Shaping a helical minibinder against FliJ

A histidine projects from the middle of a helical surface on the flagellar protein FliJ of Symmachiella, where it meets a histidine of the 63-residue minibinder examined here. The surrounding site mixes glutamines and glutamates with small and nonpolar side chains. Every structure and every binding outcome described here is computed, not measured.

Target sequence: MPKFQFKLETLLNMRLGRRDQCRQALASILSHDAELAAEMQRVVQQRLGQLQELRDLNSSRDMNIDATAARRYFAGQLTSEIAGIEHQQSLVAAQIEICRQTLVKADQDVKALENLKEKQLAEYSQLQERRAQRELEDSWSATNRDEVPLC

Starting binder sequence: MSLAEQAKAVIREAEENKDDPDRLIELIKELHRLASALMAAGEIEHSNAAMDSANFWLRRALQ

The binder lays its second helix along the stretch from target Q21 to E35, and its third against target H87, Q88, Q95 and their neighbors. Target residues are always labeled as such; all others belong to the binder. Each mutant is made from, and compared with, the best design so far, called the working design.

The first mutant, K29H, replaces a second-helix lysine that rests against target S28. Its predicted binding strength stays about the same. The histidine forms a hydrogen bond to that serine, apparently an even trade for the lysine's packing, and K29 is retained.

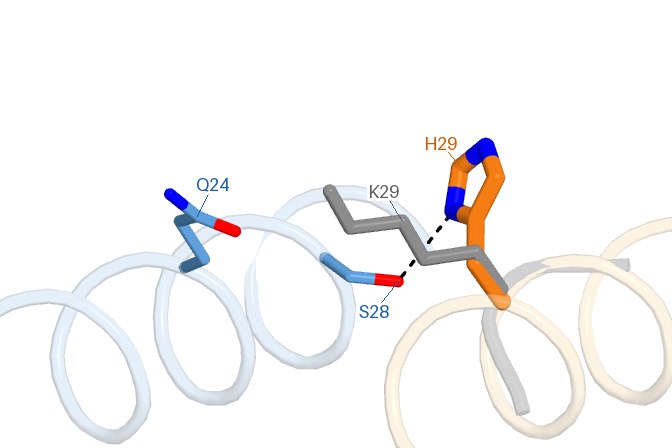
K29H beside target Q24 and S28, with the old side chain gray, the new one orange and target residues blue. Here and below, any dashes link polar atoms that lie close in one sampled model; the text follows the consensus of the predictions, so the two can differ.

H32L replaces the histidine that hydrogen-bonds to target S28 and lies against target I29 and H32. Computationally, this mutant binds far less well than the working design and has no reliable position on the target. Leucine offers neither a flat ring nor hydrogen-bonding atoms, and either loss could matter. The histidine stays.

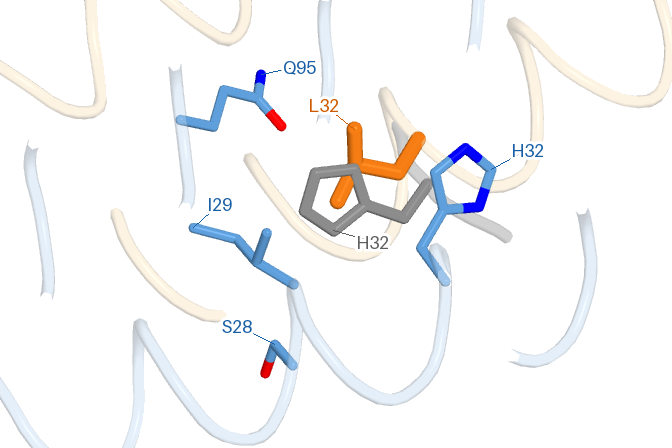
H32L with target S28, I29, H32 and Q95.

In the third helix, N48Y replaces an asparagine that touches target H87 and hydrogen-bonds to target Q88. The prediction is that it weakens binding. Tyrosine keeps the contact with target H87 but loses the hydrogen bond, and M39 and M51 lose their packing on target I85 and Q88, respectively. The ring is probably too bulky for this polar spot, and it is not kept.

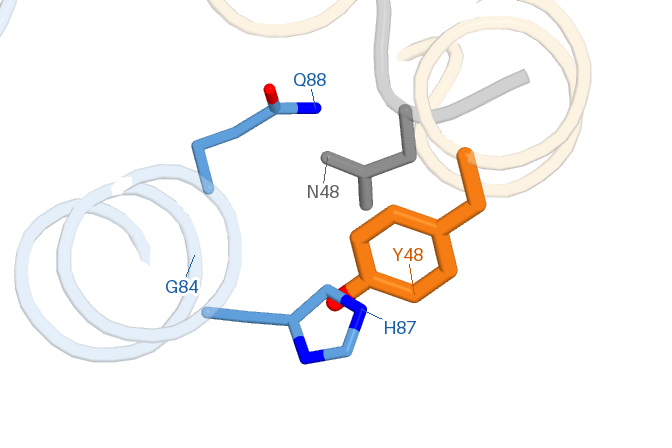
N48Y with target G84, H87 and Q88.

The next mutant pairs A4V, at a first-helix position with no steady target contact, with R59K, where the arginine leans on target I98. Predicted binding grows stronger. V4 stays off the interface, K59 still meets target I98, and L62 gains a contact with target T102. These small changes do not reveal which replacement helps, and both enter the working design.

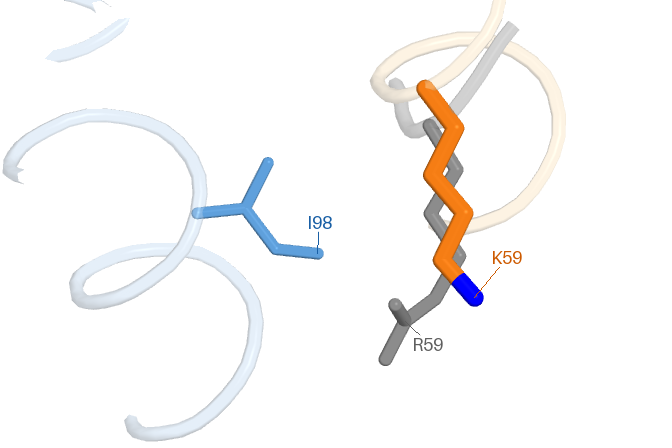
R59K beside target I98.

H32Q, M39Q, L58W and L62Q come together. H32 touches target I29, H32 and Q95, and M39 covers target I85 and Q88. Near the binder's end, L58 meets target I29, Q95 and C99, while L62 meets target R18, C22, C99 and T102. In the computation, the mutant compares very unfavorably and is discarded. No dependable pose emerges, plausibly because so much packing is disturbed at once.

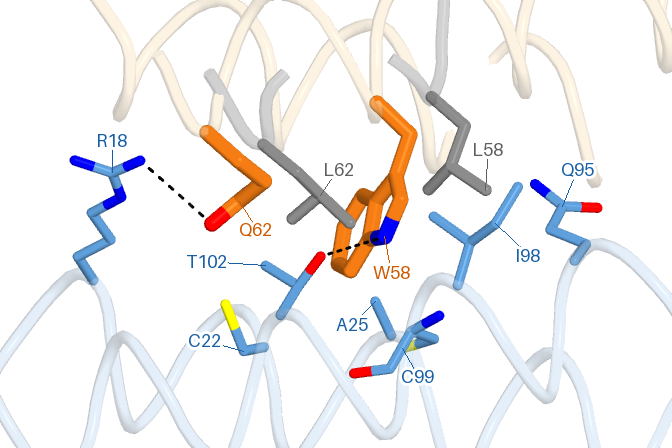
L58W and L62Q among target R18, C22, Q95, I98, C99 and T102.

Another mutant combines I25V, K29Q, M39F and S47R. I25 lies on target Q21 and A25, K29 on target S28, and M39 on target I85 and Q88, while S47 hydrogen-bonds to target Q88. The set is expected to weaken binding greatly and is dropped. The binder cannot be placed with confidence. Crowding around target Q88 is one possible cause, though no replacement is isolated.

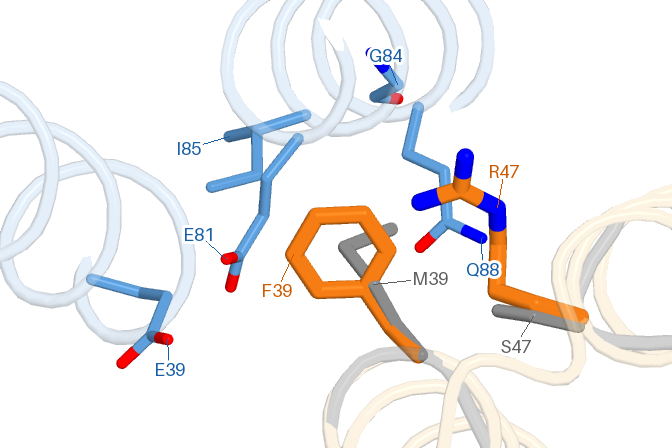
M39F and S47R laid onto the earlier design's pose, near target E39, E81, G84, I85 and Q88.

M39L alone changes the second-helix methionine that contacts target I85 and Q88. For this mutant, modeled binding strength rises. Leucine settles against target L36 and E39 instead, and hydrogen bonds appear from K29 to target Q24 and from H32 to target S28. A shorter, less flexible nonpolar side chain may seat the helix better. L39 is carried forward.

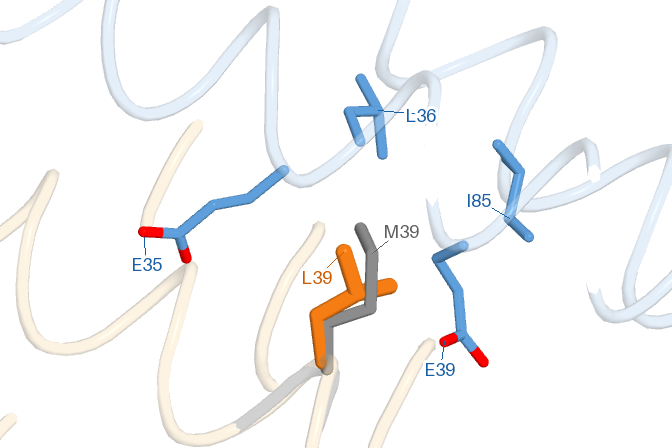
M39L near target E35, L36, E39 and I85, with the earlier binder laid onto the mutant's pose.

A37G removes a second-helix methyl group that has no lasting contact with the target. Computationally, the mutant binds comparably to the working design. Glycine makes no steady contact either, and its usual cost to helix stability is not evident here. A37 remains.

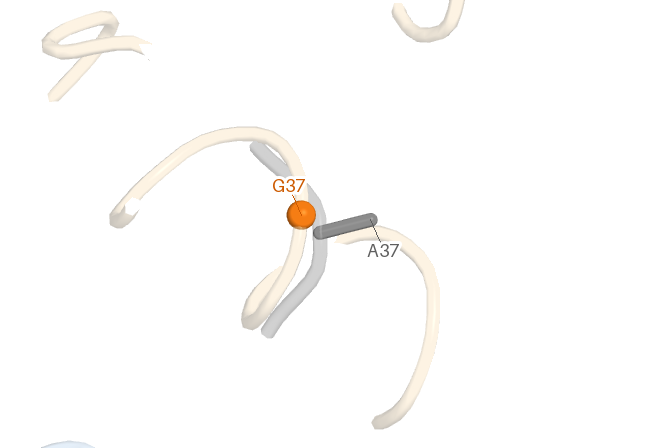
A37G, with no target residue close enough to draw.

K29H, H32S, N48Y and L62T span the interface. K29 contacts target Q24 and S28; H32 contacts target S28, I29 and Q95; N48 contacts target G84, H87 and Q88; and L62 contacts target R18, C99 and T102. The models suggest much weaker binding, with no convincing pose, and the mutant is set aside. The earlier single replacements cast suspicion on positions 32 and 48 without settling the cause.

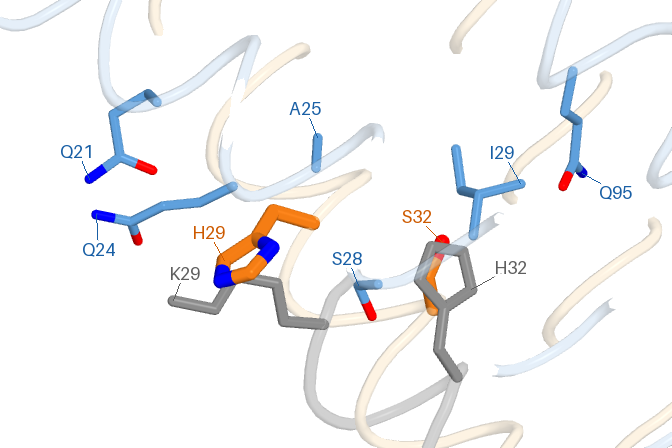
H32S and K29H with target Q21, Q24, A25, S28, I29 and Q95.

L39P and N48S alter the leucine on target L36 and E39 and the asparagine bonded to target Q88 and the backbone of target G84. Predicted binding strength falls sharply. The binder adopts a different pose, with P39 grazing target C22 and A25 and S48 bonded to target T102. Proline may distort the helix, and serine may be too short for the original bonds. Neither is kept.

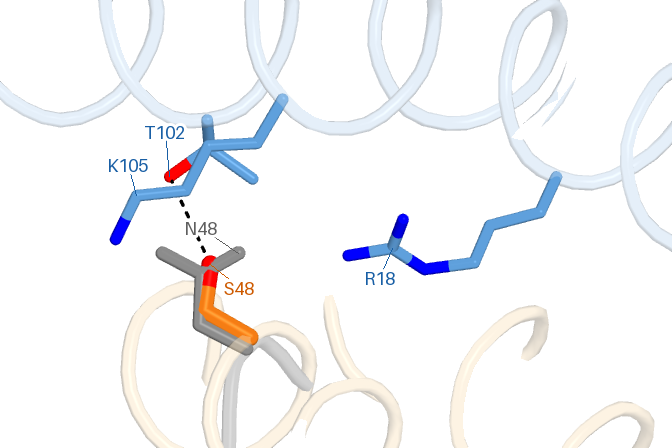
N48S near target R18, T102 and K105, with the earlier binder laid onto the mutant's pose.

L39I and D52M change the same leucine and a third-helix aspartate that only brushes target H87 and L91. This mutant is computed to bind far less favorably and is rejected. I39 touches target E39 but not target L36, M52 scarcely reaches target L91, and N48 loses its bond to target Q88. Isoleucine's branching next to the backbone may fit poorly, although losing the aspartate could also be responsible.

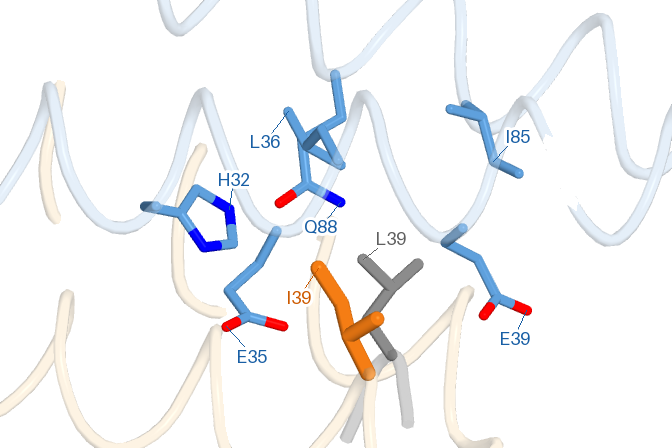
L39I with target H32, E35, L36, E39, I85 and Q88.

L39F and D52S alter those two positions again, starting from the same contacts. The expectation is much weaker binding, so the working design stands. Phenylalanine lies against target E81, G84 and I85, and S52 has no steady partner. Meanwhile I44 loses target E81 and H32 loses target S28. The ring may displace I44, but its effect cannot be separated from that of D52S.

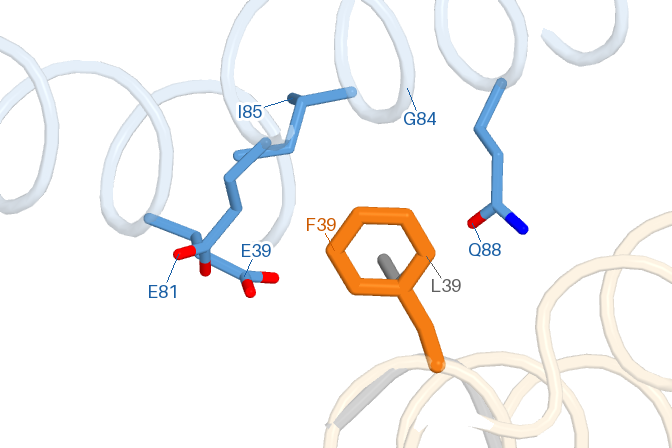
L39F near target E39, E81, G84, I85 and Q88, with the earlier binder laid onto the mutant's pose.

Q6R, I11T, D22N and I28V follow. Of the original residues, D22 lightly touches target Q21 and the others have no steady contact. Predicted binding strength increases. N22 hydrogen-bonds to target Q21, and packing appears between S36 and target E35, M51 and target I29, and L58 and target A25. The pairing of amides is a plausible contributor, but the other replacements may act through the binder's fold. All four are adopted.

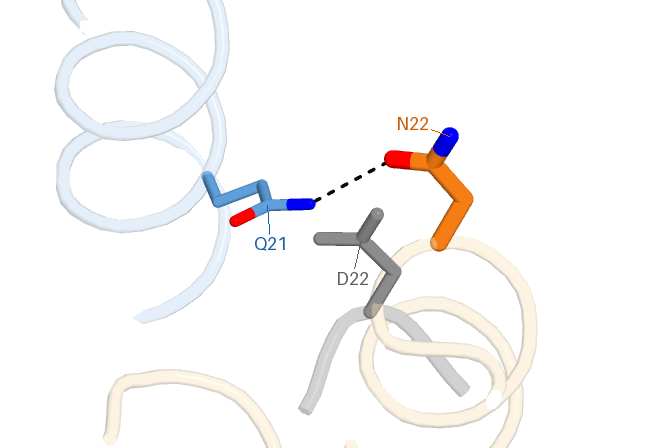
D22N beside target Q21.

P21Y replaces a proline early in the second helix that just reaches target Q21. Computationally, the mutant binds much more poorly than the working design. Tyrosine finds no steady partner, and the pose shifts, removing the packing of H32, S36 and L39 on target S28, E35 and L36, respectively. The proline probably helps set the helix's position, and it stays.

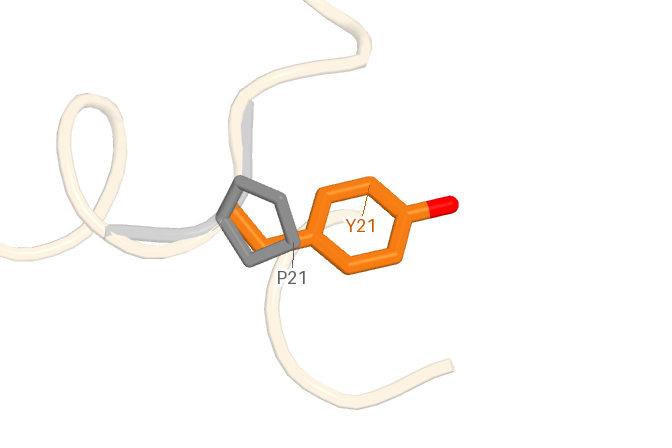
P21Y, with the earlier binder laid onto the mutant's pose and no target residue close enough to draw.

L39F and L62N replace a leucine now touching target L36, E39 and I85, and another that rests on target C22 and bonds through its backbone to target R18. The prediction is that binding is about unchanged. The pose, however, is different: F39 lies among target Q21, C22, A25 and T102, and N62 has no stable contact. The result therefore says little about either residue in the original arrangement, and both leucines remain.

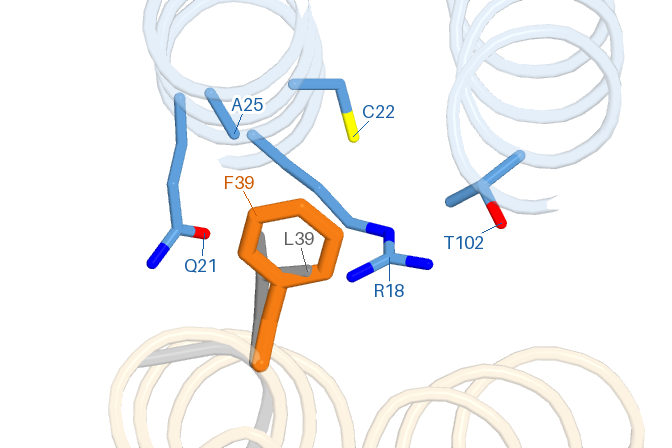
L39F near target R18, Q21, C22, A25 and T102, with the earlier binder laid onto the mutant's pose.

E26T and S47N change a glutamate that skims target Q24 and the serine bonded to target Q88. For this mutant, computed binding strength shrinks greatly. T26 bonds to target Q21 in place of N22, while N47 only grazes target H32 and Q88. Asparagine may be too long to reproduce the serine's bond, though the rearrangement near T26 could also contribute. Neither is retained.

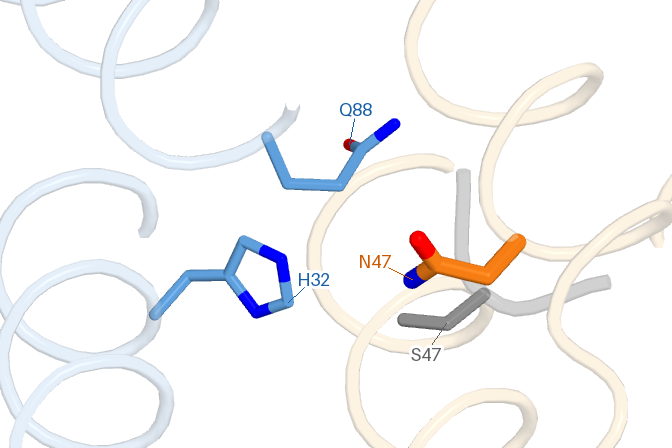
S47N with target H32 and Q88.

A35T and S47Q alter an alanine in slight contact with target H32, along with the same serine. In the models, the mutant compares very poorly with the working design and is discarded. It has no trustworthy pose. Both replacements add bulk near the middle of the interface, where room may be scarce.

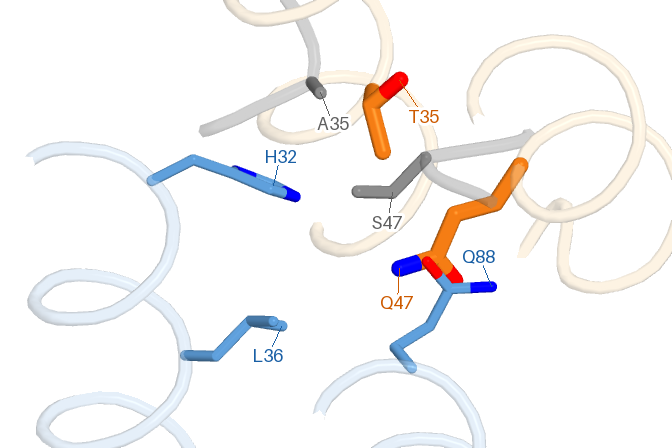
S47Q and A35T with target H32, L36 and Q88.

K29L and K59P replace a lysine that bonds to target Q24 and lies on target S28, and another that faintly contacts target Q95. The pair is predicted to strengthen binding, and both are kept. L29 nestles against target A25, S28 and I29, P59 just reaches target I98, and H32 exchanges its bond to target S28 for bonds to target H32 and Q95. Leucine's cover of a largely nonpolar patch is a likely benefit, although a contribution from the proline cannot be excluded.

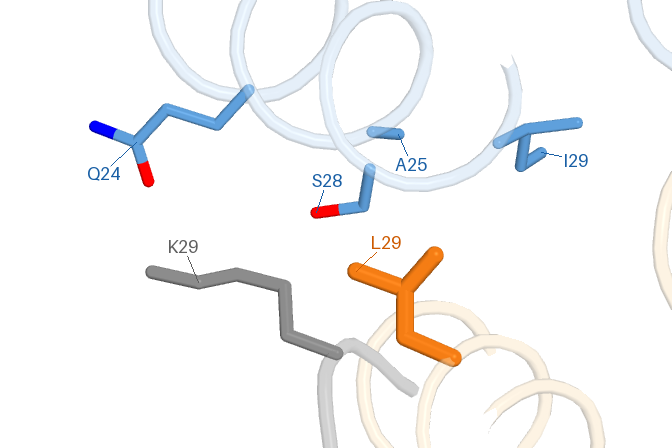
K29L with target Q24, A25, S28 and I29.

This last mutant is the best design overall, with a confidently modeled interface and predicted binding far better than that of the start. It carries A4V, Q6R, I11T, D22N, I28V, K29L, M39L and R59P, the last by way of lysine.

Final binder sequence: MSLVERAKAVTREAEENKDDPNRLIELVLELHRLASALLAAGEIEHSNAAMDSANFWLPRALQ

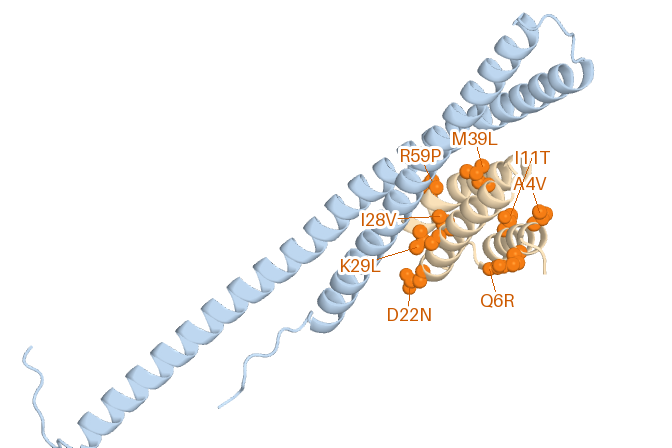
The whole final complex, with the target pale blue, the binder pale orange and side chains that differ from the start as orange spheres.

Against this target, the predictions favor a polar center flanked by nonpolar packing. At the center, histidine at binder position 32 engages target I29, H32 and Q95, while the short polar side chains of S47 and N48 hydrogen-bond to target Q88. On the flanks, leucine suits position 39, against target E39 and I85, and appears to suit position 29, against target A25, S28 and I29. L58 and L62 cover the region around target C99. Further hydrogen bonds join N22 to target Q21, S36 to target E35, D52 to target H87, and the backbone of L62 to target R18.

Single replacements give the firmest support to H32, L39, N48 and P21, even though the proline hardly meets the target. The predictions disfavor leucine at position 32 and tyrosine at 21 or 48. With less certainty, because the replacements come in combinations, they also argue against enlarging S47, giving up D52, or exchanging L39 for proline, isoleucine or phenylalanine.